The target is a DUF4156 domain-containing protein from a Burkholderiaceae bacterium.

Target sequence: MKKPTKLLLGLMCATPLVASAVTHYTVAHTRIHGQDVIIFPVSGKMKAVPSSDKEALVRGLTRCANSAGLSGRAVIAWPNHNGTVGAYGPKKVIPHFETINMNWVTQRVNKKLACD

Starting antibody Fv, numbered sequentially along each chain: VH: DVQLQESGPSLVKPSQTLSLTCSVTGDSNTSDSWSWIRKFPGNRLEYMGYVIMNIYKVYNPSLKSRISITRDTSKNQYYLDLNSVTTEDTATYYCANDDGDYWGQGTLVTVSA VL: DIVLTQSPATLSVTPGNSVSLSCRASQSIEDDLHWYQQKSHESPRLLIKYASKLASGIPSRFSGSGSGTDFTLSINSVETEDFGMYFCQQEYSSPFTFGGGTKLEIK

Predicted starting complex, target first:
Amino acid sequence: MKKPTKLLLGLMCATPLVASAVTHYTVAHTRIHGQDVIIFPVSGKMKAVPSSDKEALVRGLTRCANSAGLSGRAVIAWPNHNGTVGAYGPKKVIPHFETINMNWVTQRVNKKLACD
Amino acid sequence: DVQLQESGPSLVKPSQTLSLTCSVTGDSNTSDSWSWIRKFPGNRLEYMGYVIMNIYKVYNPSLKSRISITRDTSKNQYYLDLNSVTTEDTATYYCANDDGDYWGQGTLVTVSA
Amino acid sequence: DIVLTQSPATLSVTPGNSVSLSCRASQSIEDDLHWYQQKSHESPRLLIKYASKLASGIPSRFSGSGSGTDFTLSINSVETEDFGMYFCQQEYSSPFTFGGGTKLEIK
Repeated sequence: MKKPTKLLLGLMCATPLVASAVTHYTVAHTRIHGQDVIIFPVSGKMKAVPSSDKEALVRGLTRCANSAGLSGRAVIAWPNHNGTVGAYGPKKVIPHFETINMNWVTQRVNKKLACD
Repeated sequence: DVQLQESGPSLVKPSQTLSLTCSVTGDSNTSDSWSWIRKFPGNRLEYMGYVIMNIYKVYNPSLKSRISITRDTSKNQYYLDLNSVTTEDTATYYCANDDGDYWGQGTLVTVSA
Repeated sequence: DIVLTQSPATLSVTPGNSVSLSCRASQSIEDDLHWYQQKSHESPRLLIKYASKLASGIPSRFSGSGSGTDFTLSINSVETEDFGMYFCQQEYSSPFTFGGGTKLEIK
């Protein structure tokens, strides 16, 4: 059931919009090998996450970023302990992440993004 | 520096829901992950679950559907809910940051009739 | 679940001597193994990350080695503040798991 935001009620007596459920990300929106990408730096624990879950996450992050006007596809990037960068995203850009460290990513952070 | 502190009831009755809060100070909450760990009597540690990117949640299968880990970024707080507790859930509960180098002081929760 | 087996369960040592604590994984976990210390009435303290990397602020008398299934925490010249419990923890696969611990006590 939808209700006007200036009100709420009836029943939705539950409170109105849950804006606090929005998650904010600081991302690097850039171009790699001709592909626009939105790079999301994430915890190294992502390494232990199944590939199917990484795929679902990247699809959701892409939709969010595109809705916010950022062109391209999402890449999640995490620090490996040996100084290399793990990444999941479009195959075309993955080889680039094998050649960098996380400083390359953090130096290119340039957008804030709100996703739900 | 980051500081974490657990809070909540110290005594919970069987079949109730155990609800704990982890309050975080001195940290940015833009892309962090956090964990909940518990220590049973007898020095056995169990990794209960963790959150990545504030939305991707991983729970220990031993807790099945009883566990919920949530966050309120407006208050810089993380929550643990454990449903349908038994005396076997008596433990000291800890929250920890992503790197594992900051832990709360721990809170002992006793489950007893 | 990946089982981490720590040995010995208890290790008695005179301060000034050196010790080694063992952690064995039920399958290869590469070097995704961490070591924690926990003293009575304190929270766990991270000592070693990824088998061999000393955590920030940890004295250099602590060191770690190993990969795959066999891991060792070494303490050179044990000091009185080193007595307590030591746990290994794997971060290779969910669920993350801890070993059963080794108690380091004064001889």

All structures and binding effects here are predicted by computation, not measured in a laboratory.

Q: Does heavy-chain Thr30→Ser/Ser35→Gly/Met53→Leu give better predicted affinity than the starting design?

A: No, poorer affinity. In CDR-H2, Leu53 keeps methionine's backbone hydrogen bond to target Tyr25 and packing on Tyr25 and Val42, but loses the hydrophobic Phe40, Leu57 and Leu61. In CDR-H1, Gly35 stops grazing target Lys45, and position 30 makes no steady contact either way. No single mutation can be blamed.

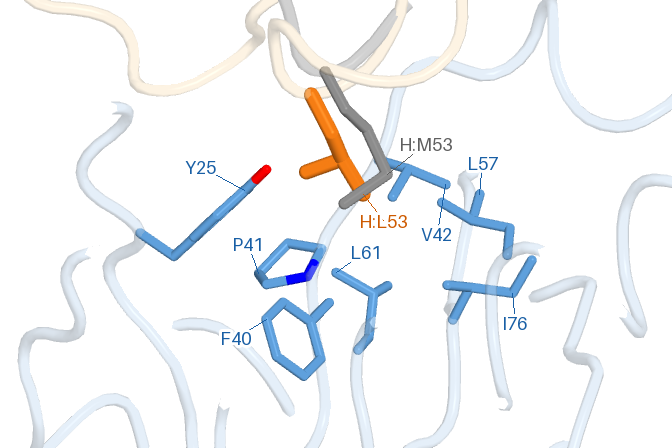
Heavy-chain Met53→Leu near target Tyr25, Phe40, Val42, Leu57 and Leu61, with the old side chain gray, the new one orange and target residues blue. Each close-up shows one of several predicted models, with close polar atoms joined by dashes; the discussion ignores those that don't recur across predictions.

Q: Is heavy-chain Ser35→Arg/Ile55→Val with light-chain Lys53→Pro likely to strengthen binding?

A: No, it probably weakens it greatly, and no reliable pose emerges. Ser35 lay near target Lys45, where arginine could bring crowding and repulsion. Ile55 only brushed target Tyr25 and Leu57, while proline cannot supply Lys53's hydrogen bond to the target His81 backbone.

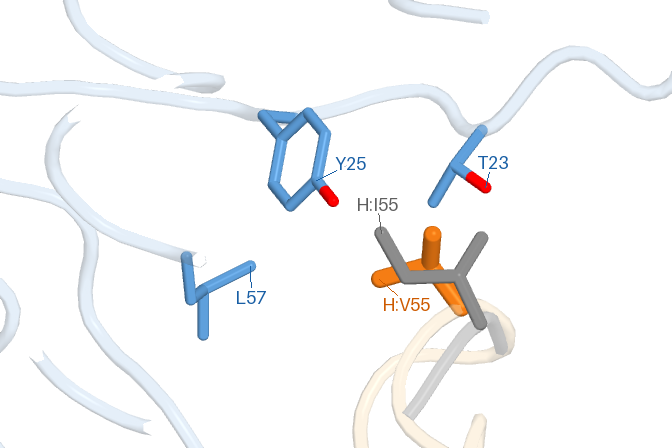
Heavy-chain Ile55→Val beside target Thr23, Tyr25 and Leu57.

Q: Does heavy-chain Met53→Leu/Ile55→Val with light-chain Asp31→Tyr leave the target more firmly bound in the model?

A: Yes, more firmly, making this the best design so far. In a shifted pose, Leu53 packs on target Tyr25, Val42 and Leu57, while Val55 remains peripheral. Tyr31 in CDR-L1 drops aspartate's hydrogen bond to target His81 but still packs there. Light-chain Glu91 gains a salt bridge to target Lys45. Leu53 and Val55 both appeared in weaker variants, so their companions seem to matter.

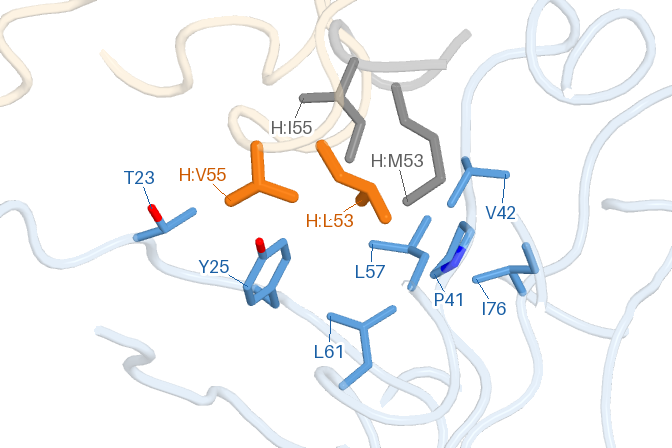
Heavy-chain Met53→Leu/Ile55→Val near target Thr23, Tyr25, Val42 and Leu57.

Q: Is the variant with heavy-chain Leu53→Gly and light-chain Lys53→Thr/Phe96→Leu predicted to bind more tightly than the best design so far?

A: No; binding is much weaker. Gly53 loses both the hydrophobic packing and the backbone bond to target Tyr25, plausibly removing an anchor. Thr53 loses a faint contact with target His81, and Leu96 only skims target Lys45 and Ala48, where phenylalanine packed.

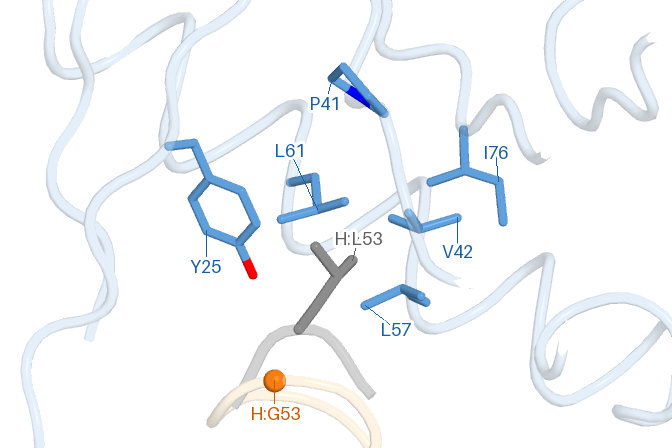
Heavy-chain Leu53→Gly near target Tyr25, Val42, Leu57 and Leu61.

Q: What does heavy-chain Val55→Met with light-chain Glu91→Val/Ser93→Tyr do to predicted binding?

A: It weakens binding sharply. Met55 reaches target Leu57 and Leu61, but in CDR-L3, Val91 loses glutamate's packing and salt bridge with target Lys45, and Tyr93 makes no steady contact. Heavy-chain Asp98 loses its bridge to Lys45 too. Poorer surroundings for this lysine may outweigh the added packing.

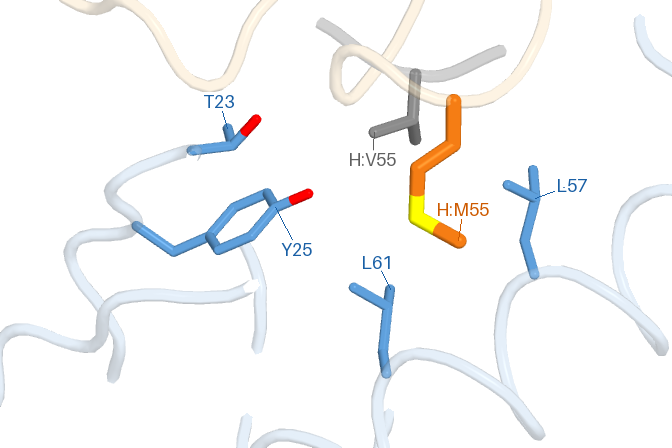
Heavy-chain Val55→Met beside target Tyr25, Leu57 and Leu61.

Q: Does heavy-chain Tyr50→Asp with light-chain Phe96→Trp give better predicted affinity?

A: No, about equal affinity, and neither is kept. Asp50 still packs on target Lys45 and adds a salt bridge, while Trp96 covers Lys45 and Ala48 as phenylalanine did. Heavy-chain Ile52 slips off target Ser43 and Lys45, perhaps offsetting the gain.

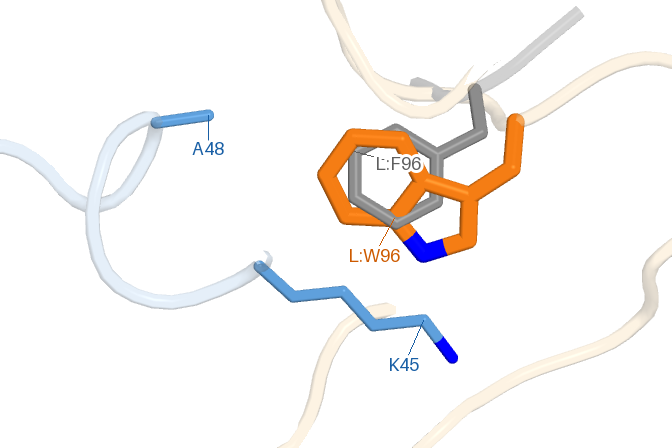
Light-chain Phe96→Trp beside target Lys45 and Ala48.

Q: Is light-chain Ser93→Tyr alone likely to strengthen binding?

A: No, it is probably neutral and is not kept. Both side chains merely graze target Ala48, so the ring finds little to pack against.

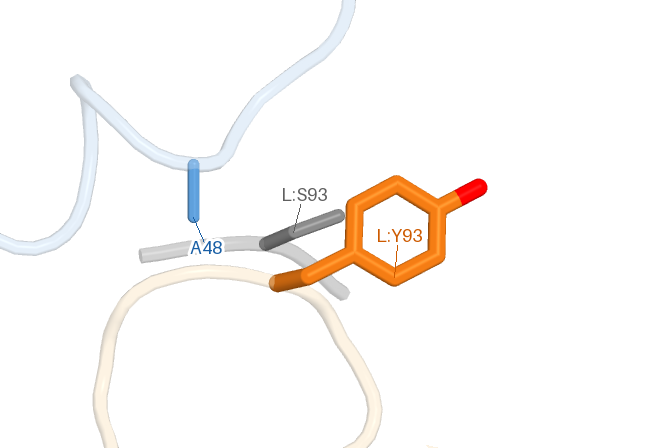
Light-chain Ser93→Tyr near target Ala48.

Q: Is the target expected to be held more firmly after heavy-chain Ile52→Tyr?

A: No, far less firmly, with no dependable pose. Ile52 packed against target Ser43, Lys45 and Met46. This lone mutation suggests that the space suits a compact aliphatic side chain and cannot take tyrosine's ring.

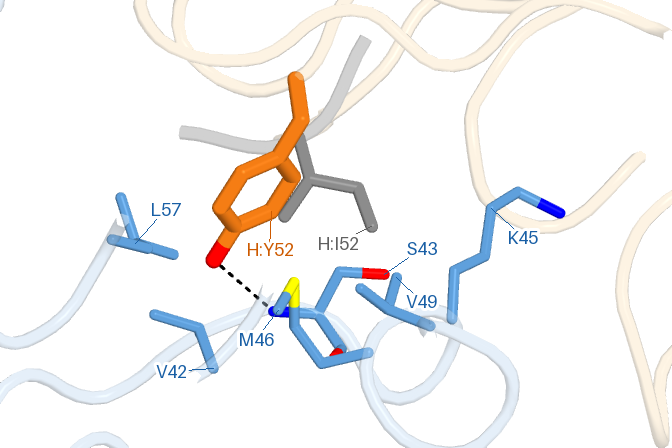
Heavy-chain Ile52→Tyr among target Ser43, Lys45 and Met46.

Q: Is the variant with heavy-chain Asp98→Leu and light-chain Ser94→Ile/Phe96→Arg predicted to bind more tightly?

A: No; binding is weaker, and the pose is different. Asp98 in CDR-H3 hydrogen-bonded to target Ser43 and Lys45 and paired with the lysine's charge; leucine makes no steady contact. Arg96 loses phenylalanine's packing on Lys45, which it may repel, and Ile94 only brushes target Pro50.

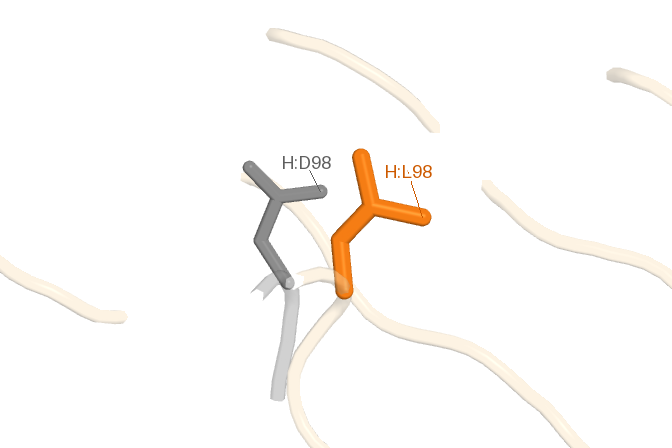
Heavy-chain Asp98→Leu, with the old binder laid onto the new pose and no target residue near enough to draw.

Q: What does heavy-chain Ile52→Tyr/Tyr56→Asn/Asp98→Ser do to predicted binding?

A: It weakens binding severely, leaving no trustworthy pose. Tyr52 did this alone and may be enough here. The variant also removes Asp98's charge and Tyr56's ring, which packed on target Val49 and Asp53 and hydrogen-bonded to the latter.

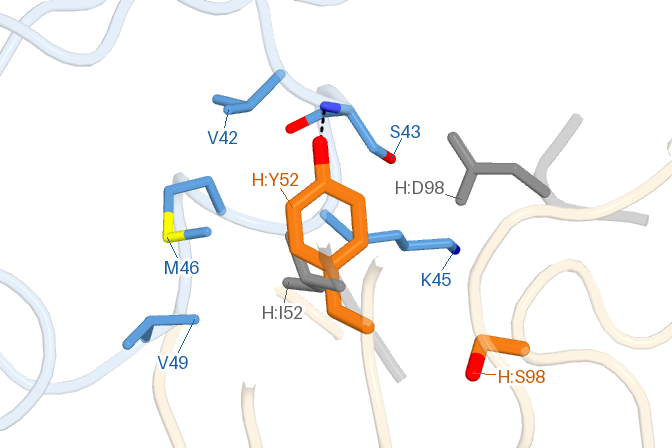
Heavy-chain Ile52→Tyr/Asp98→Ser near target Ser43, Lys45 and Met46.

Q: Does heavy-chain Ser31→Asn give better predicted affinity?

A: Yes, better affinity, and it becomes the best design so far. Serine made no steady contact, whereas the longer asparagine packs on target Tyr25 and hydrogen-bonds to the backbone of Thr26 and Pro41. The pose shifts, letting heavy-chain Thr30 bond to the target His24 backbone. These gains apparently outweigh the loss of heavy-chain Asp98's salt bridge.

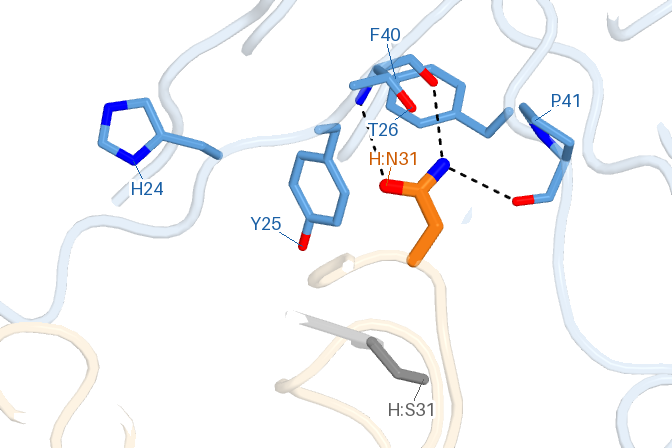
Heavy-chain Ser31→Asn near target Tyr25, Thr26 and Pro41, with the old binder laid onto the new pose.

Q: Is heavy-chain Thr30→Asp with light-chain Glu91→Gln likely to strengthen binding?

A: Yes, likely, and both are carried forward. Asp30 keeps the bond to the target His24 backbone and adds packing on Thr23 and His24. Gln91 gives up the salt bridge to target Lys45 but still packs there, suggesting that this charge is dispensable. Which mutation drives the gain is unresolved.

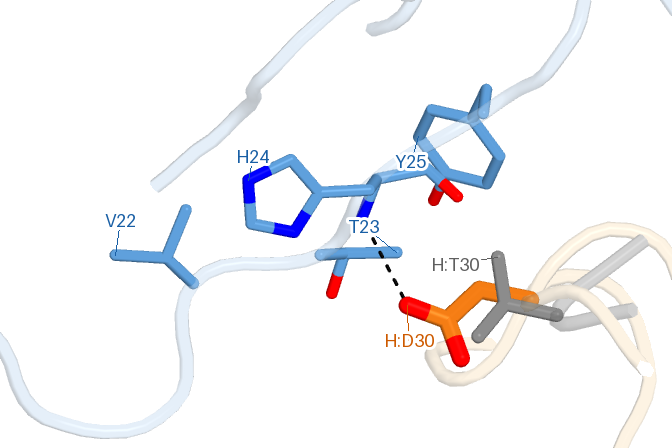
Heavy-chain Thr30→Asp beside target Thr23 and His24.

Q: Does heavy-chain Ile52→Leu/Asn54→Gly with light-chain Phe96→Leu leave the modelled target more firmly bound?

A: Yes, more firmly, so this is now the best design so far. Leu52 preserves packing on target Lys45 and Met46. Gly54 surrenders a hydrogen bond to target Thr23, and Leu96 keeps Lys45 but loses Ala48. Meanwhile heavy-chain Leu53 gains packing on target Met46, Leu57 and Leu61, perhaps because glycine lets the loop settle closer.

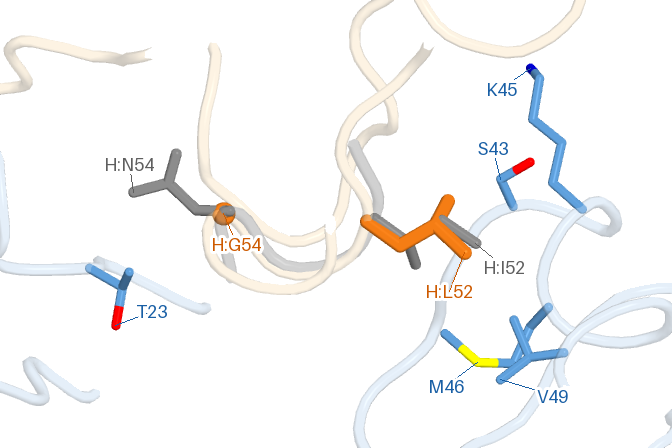
Heavy-chain Ile52→Leu/Asn54→Gly near target Thr23, Lys45 and Met46.

Q: Is the variant with heavy-chain Asn31→Tyr/Asp99→Glu and light-chain Tyr31→Leu predicted to bind more tightly?

A: No; binding is far weaker. Heavy-chain Tyr31 packs on target Pro41 but loses asparagine's bonds to the target backbone. Glu99, though still acidic, misses aspartate's salt bridge to target Lys45. Light-chain Leu31 still packs on target His81, so the heavy-chain losses seem the likelier cause.

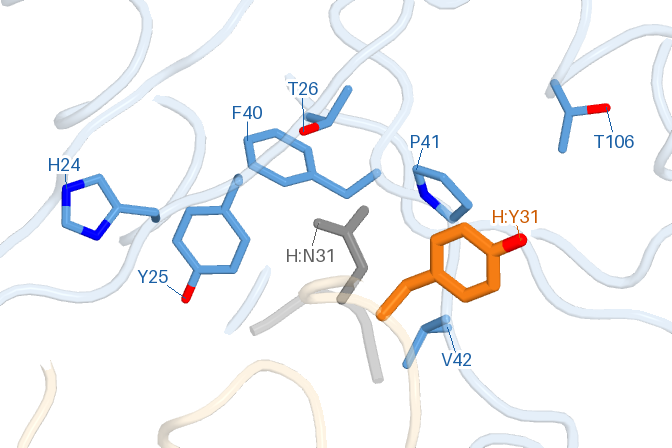
Heavy-chain Asn31→Tyr near target Tyr25, Thr26 and Pro41.

Q: What does heavy-chain Asn31→Phe with light-chain Tyr31→Thr/Tyr50→Ile do to predicted binding?

A: It weakens binding greatly. Phe31 packs on target Pro41 and Val42 and forms a backbone bond with Ser43, but asparagine's hydrogen bonds vanish, as do heavy-chain Asp30's to target His24. Ile50 still packs on target His81, while Thr31 only grazes it. Again, a ring seems a poor substitute for the amide.

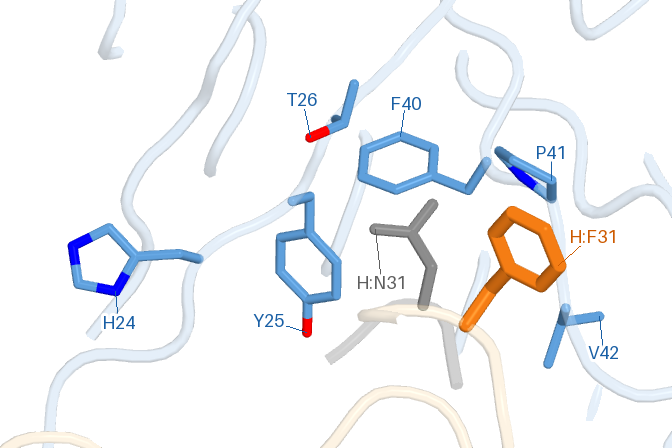
Heavy-chain Asn31→Phe near target Tyr25, Thr26, Pro41 and Val42.

Q: Does heavy-chain Asp98→Glu with light-chain Tyr31→Gly give better predicted affinity?

A: No, about equal affinity, and neither is kept. Glu98 trades a backbone hydrogen bond for a salt bridge to target Lys45 while heavy-chain Asp99 loses its own, so the acids seem to exchange roles. Gly31 gives up packing on target His81 with no evident net cost.

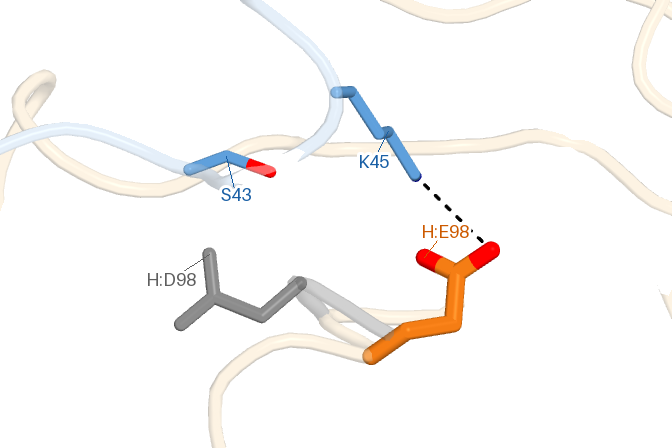
Heavy-chain Asp98→Glu beside target Ser43 and Lys45.

Q: Is light-chain Ser93→Gly likely to strengthen binding?

A: No, it is probably neutral and is left out. Only a glancing contact with target Ala48 disappears, consistent with this position contributing little.

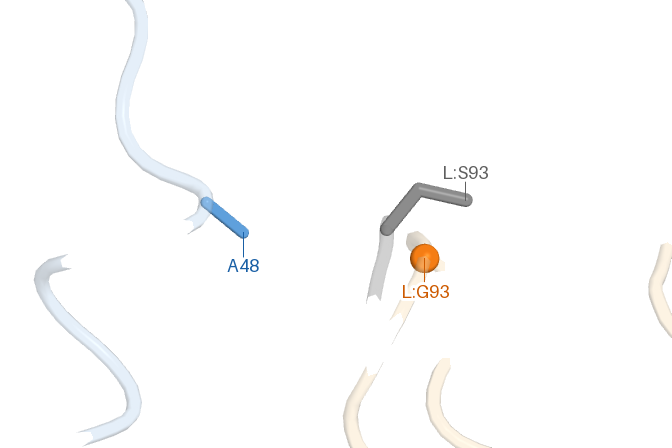
Light-chain Ser93→Gly near target Ala48.

Q: Is the target expected to be held more firmly after heavy-chain Leu53→His with light-chain Tyr92→Trp?

A: No, much less firmly. His53 keeps leucine's contacts and adds target Phe40, Trp92 only skims target Lys47 and Ala48, and heavy-chain Tyr56 leaves target Leu57. The contacts do not explain so large a drop, though burying polar histidine among hydrophobic residues may be costly.

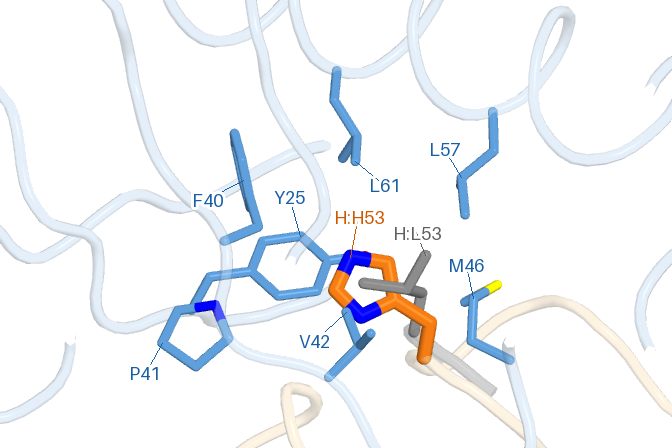
Heavy-chain Leu53→His among target Tyr25, Phe40, Val42, Met46, Leu57 and Leu61.

The best design overall carries heavy-chain Thr30→Asp/Ser31→Asn/Ile52→Leu/Met53→Leu/Asn54→Gly/Ile55→Val and light-chain Asp31→Tyr/Glu91→Gln/Phe96→Leu. It is predicted to bind far better than the start, with a confidently modelled interface.

Final sequence: VH: DVQLQESGPSLVKPSQTLSLTCSVTGDSNDNDSWSWIRKFPGNRLEYMGYVLLGVYKVYNPSLKSRISITRDTSKNQYYLDLNSVTTEDTATYYCANDDGDYWGQGTLVTVSA VL: DIVLTQSPATLSVTPGNSVSLSCRASQSIEYDLHWYQQKSHESPRLLIKYASKLASGIPSRFSGSGSGTDFTLSINSVETEDFGMYFCQQQYSSPLTFGGGTKLEIK

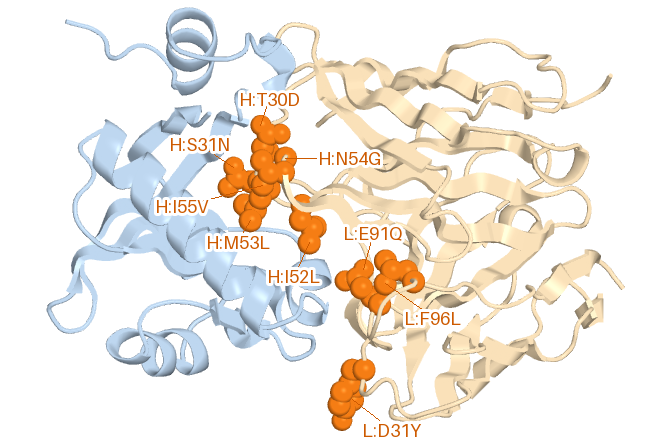
The whole final complex, with the target pale blue, the binder pale orange and side chains that differ from the start as orange spheres.

Q: What does this target want from a binder?

A: The predictions favor polar side chains along the target's Thr23 to Thr26 strand, with heavy-chain Asn31 the clearest gain and Asp30 beside it. They favor an aliphatic residue at heavy-chain 53 against target Tyr25, Val42, Met46, Leu57 and Leu61, isoleucine or leucine at 52, and Tyr56 retained against target Val49 and Asp53.

Target Lys45 appears to want packing from heavy-chain 50 and 52 and light-chain 91 and 96, plus an acid at heavy-chain 98 or 99; an extra salt bridge brings no evident benefit. Light-chain Glu30 and Asp32 pair with target Lys47, though neither is varied. Light-chain 93 seems tolerant, as does light-chain 31 beside target His81.

The predictions most clearly disfavor tyrosine at heavy-chain 52. On the less certain evidence of combined mutations, they also disfavor aromatic rings at heavy-chain 31, glycine or histidine at heavy-chain 53, and arginine near target Lys45.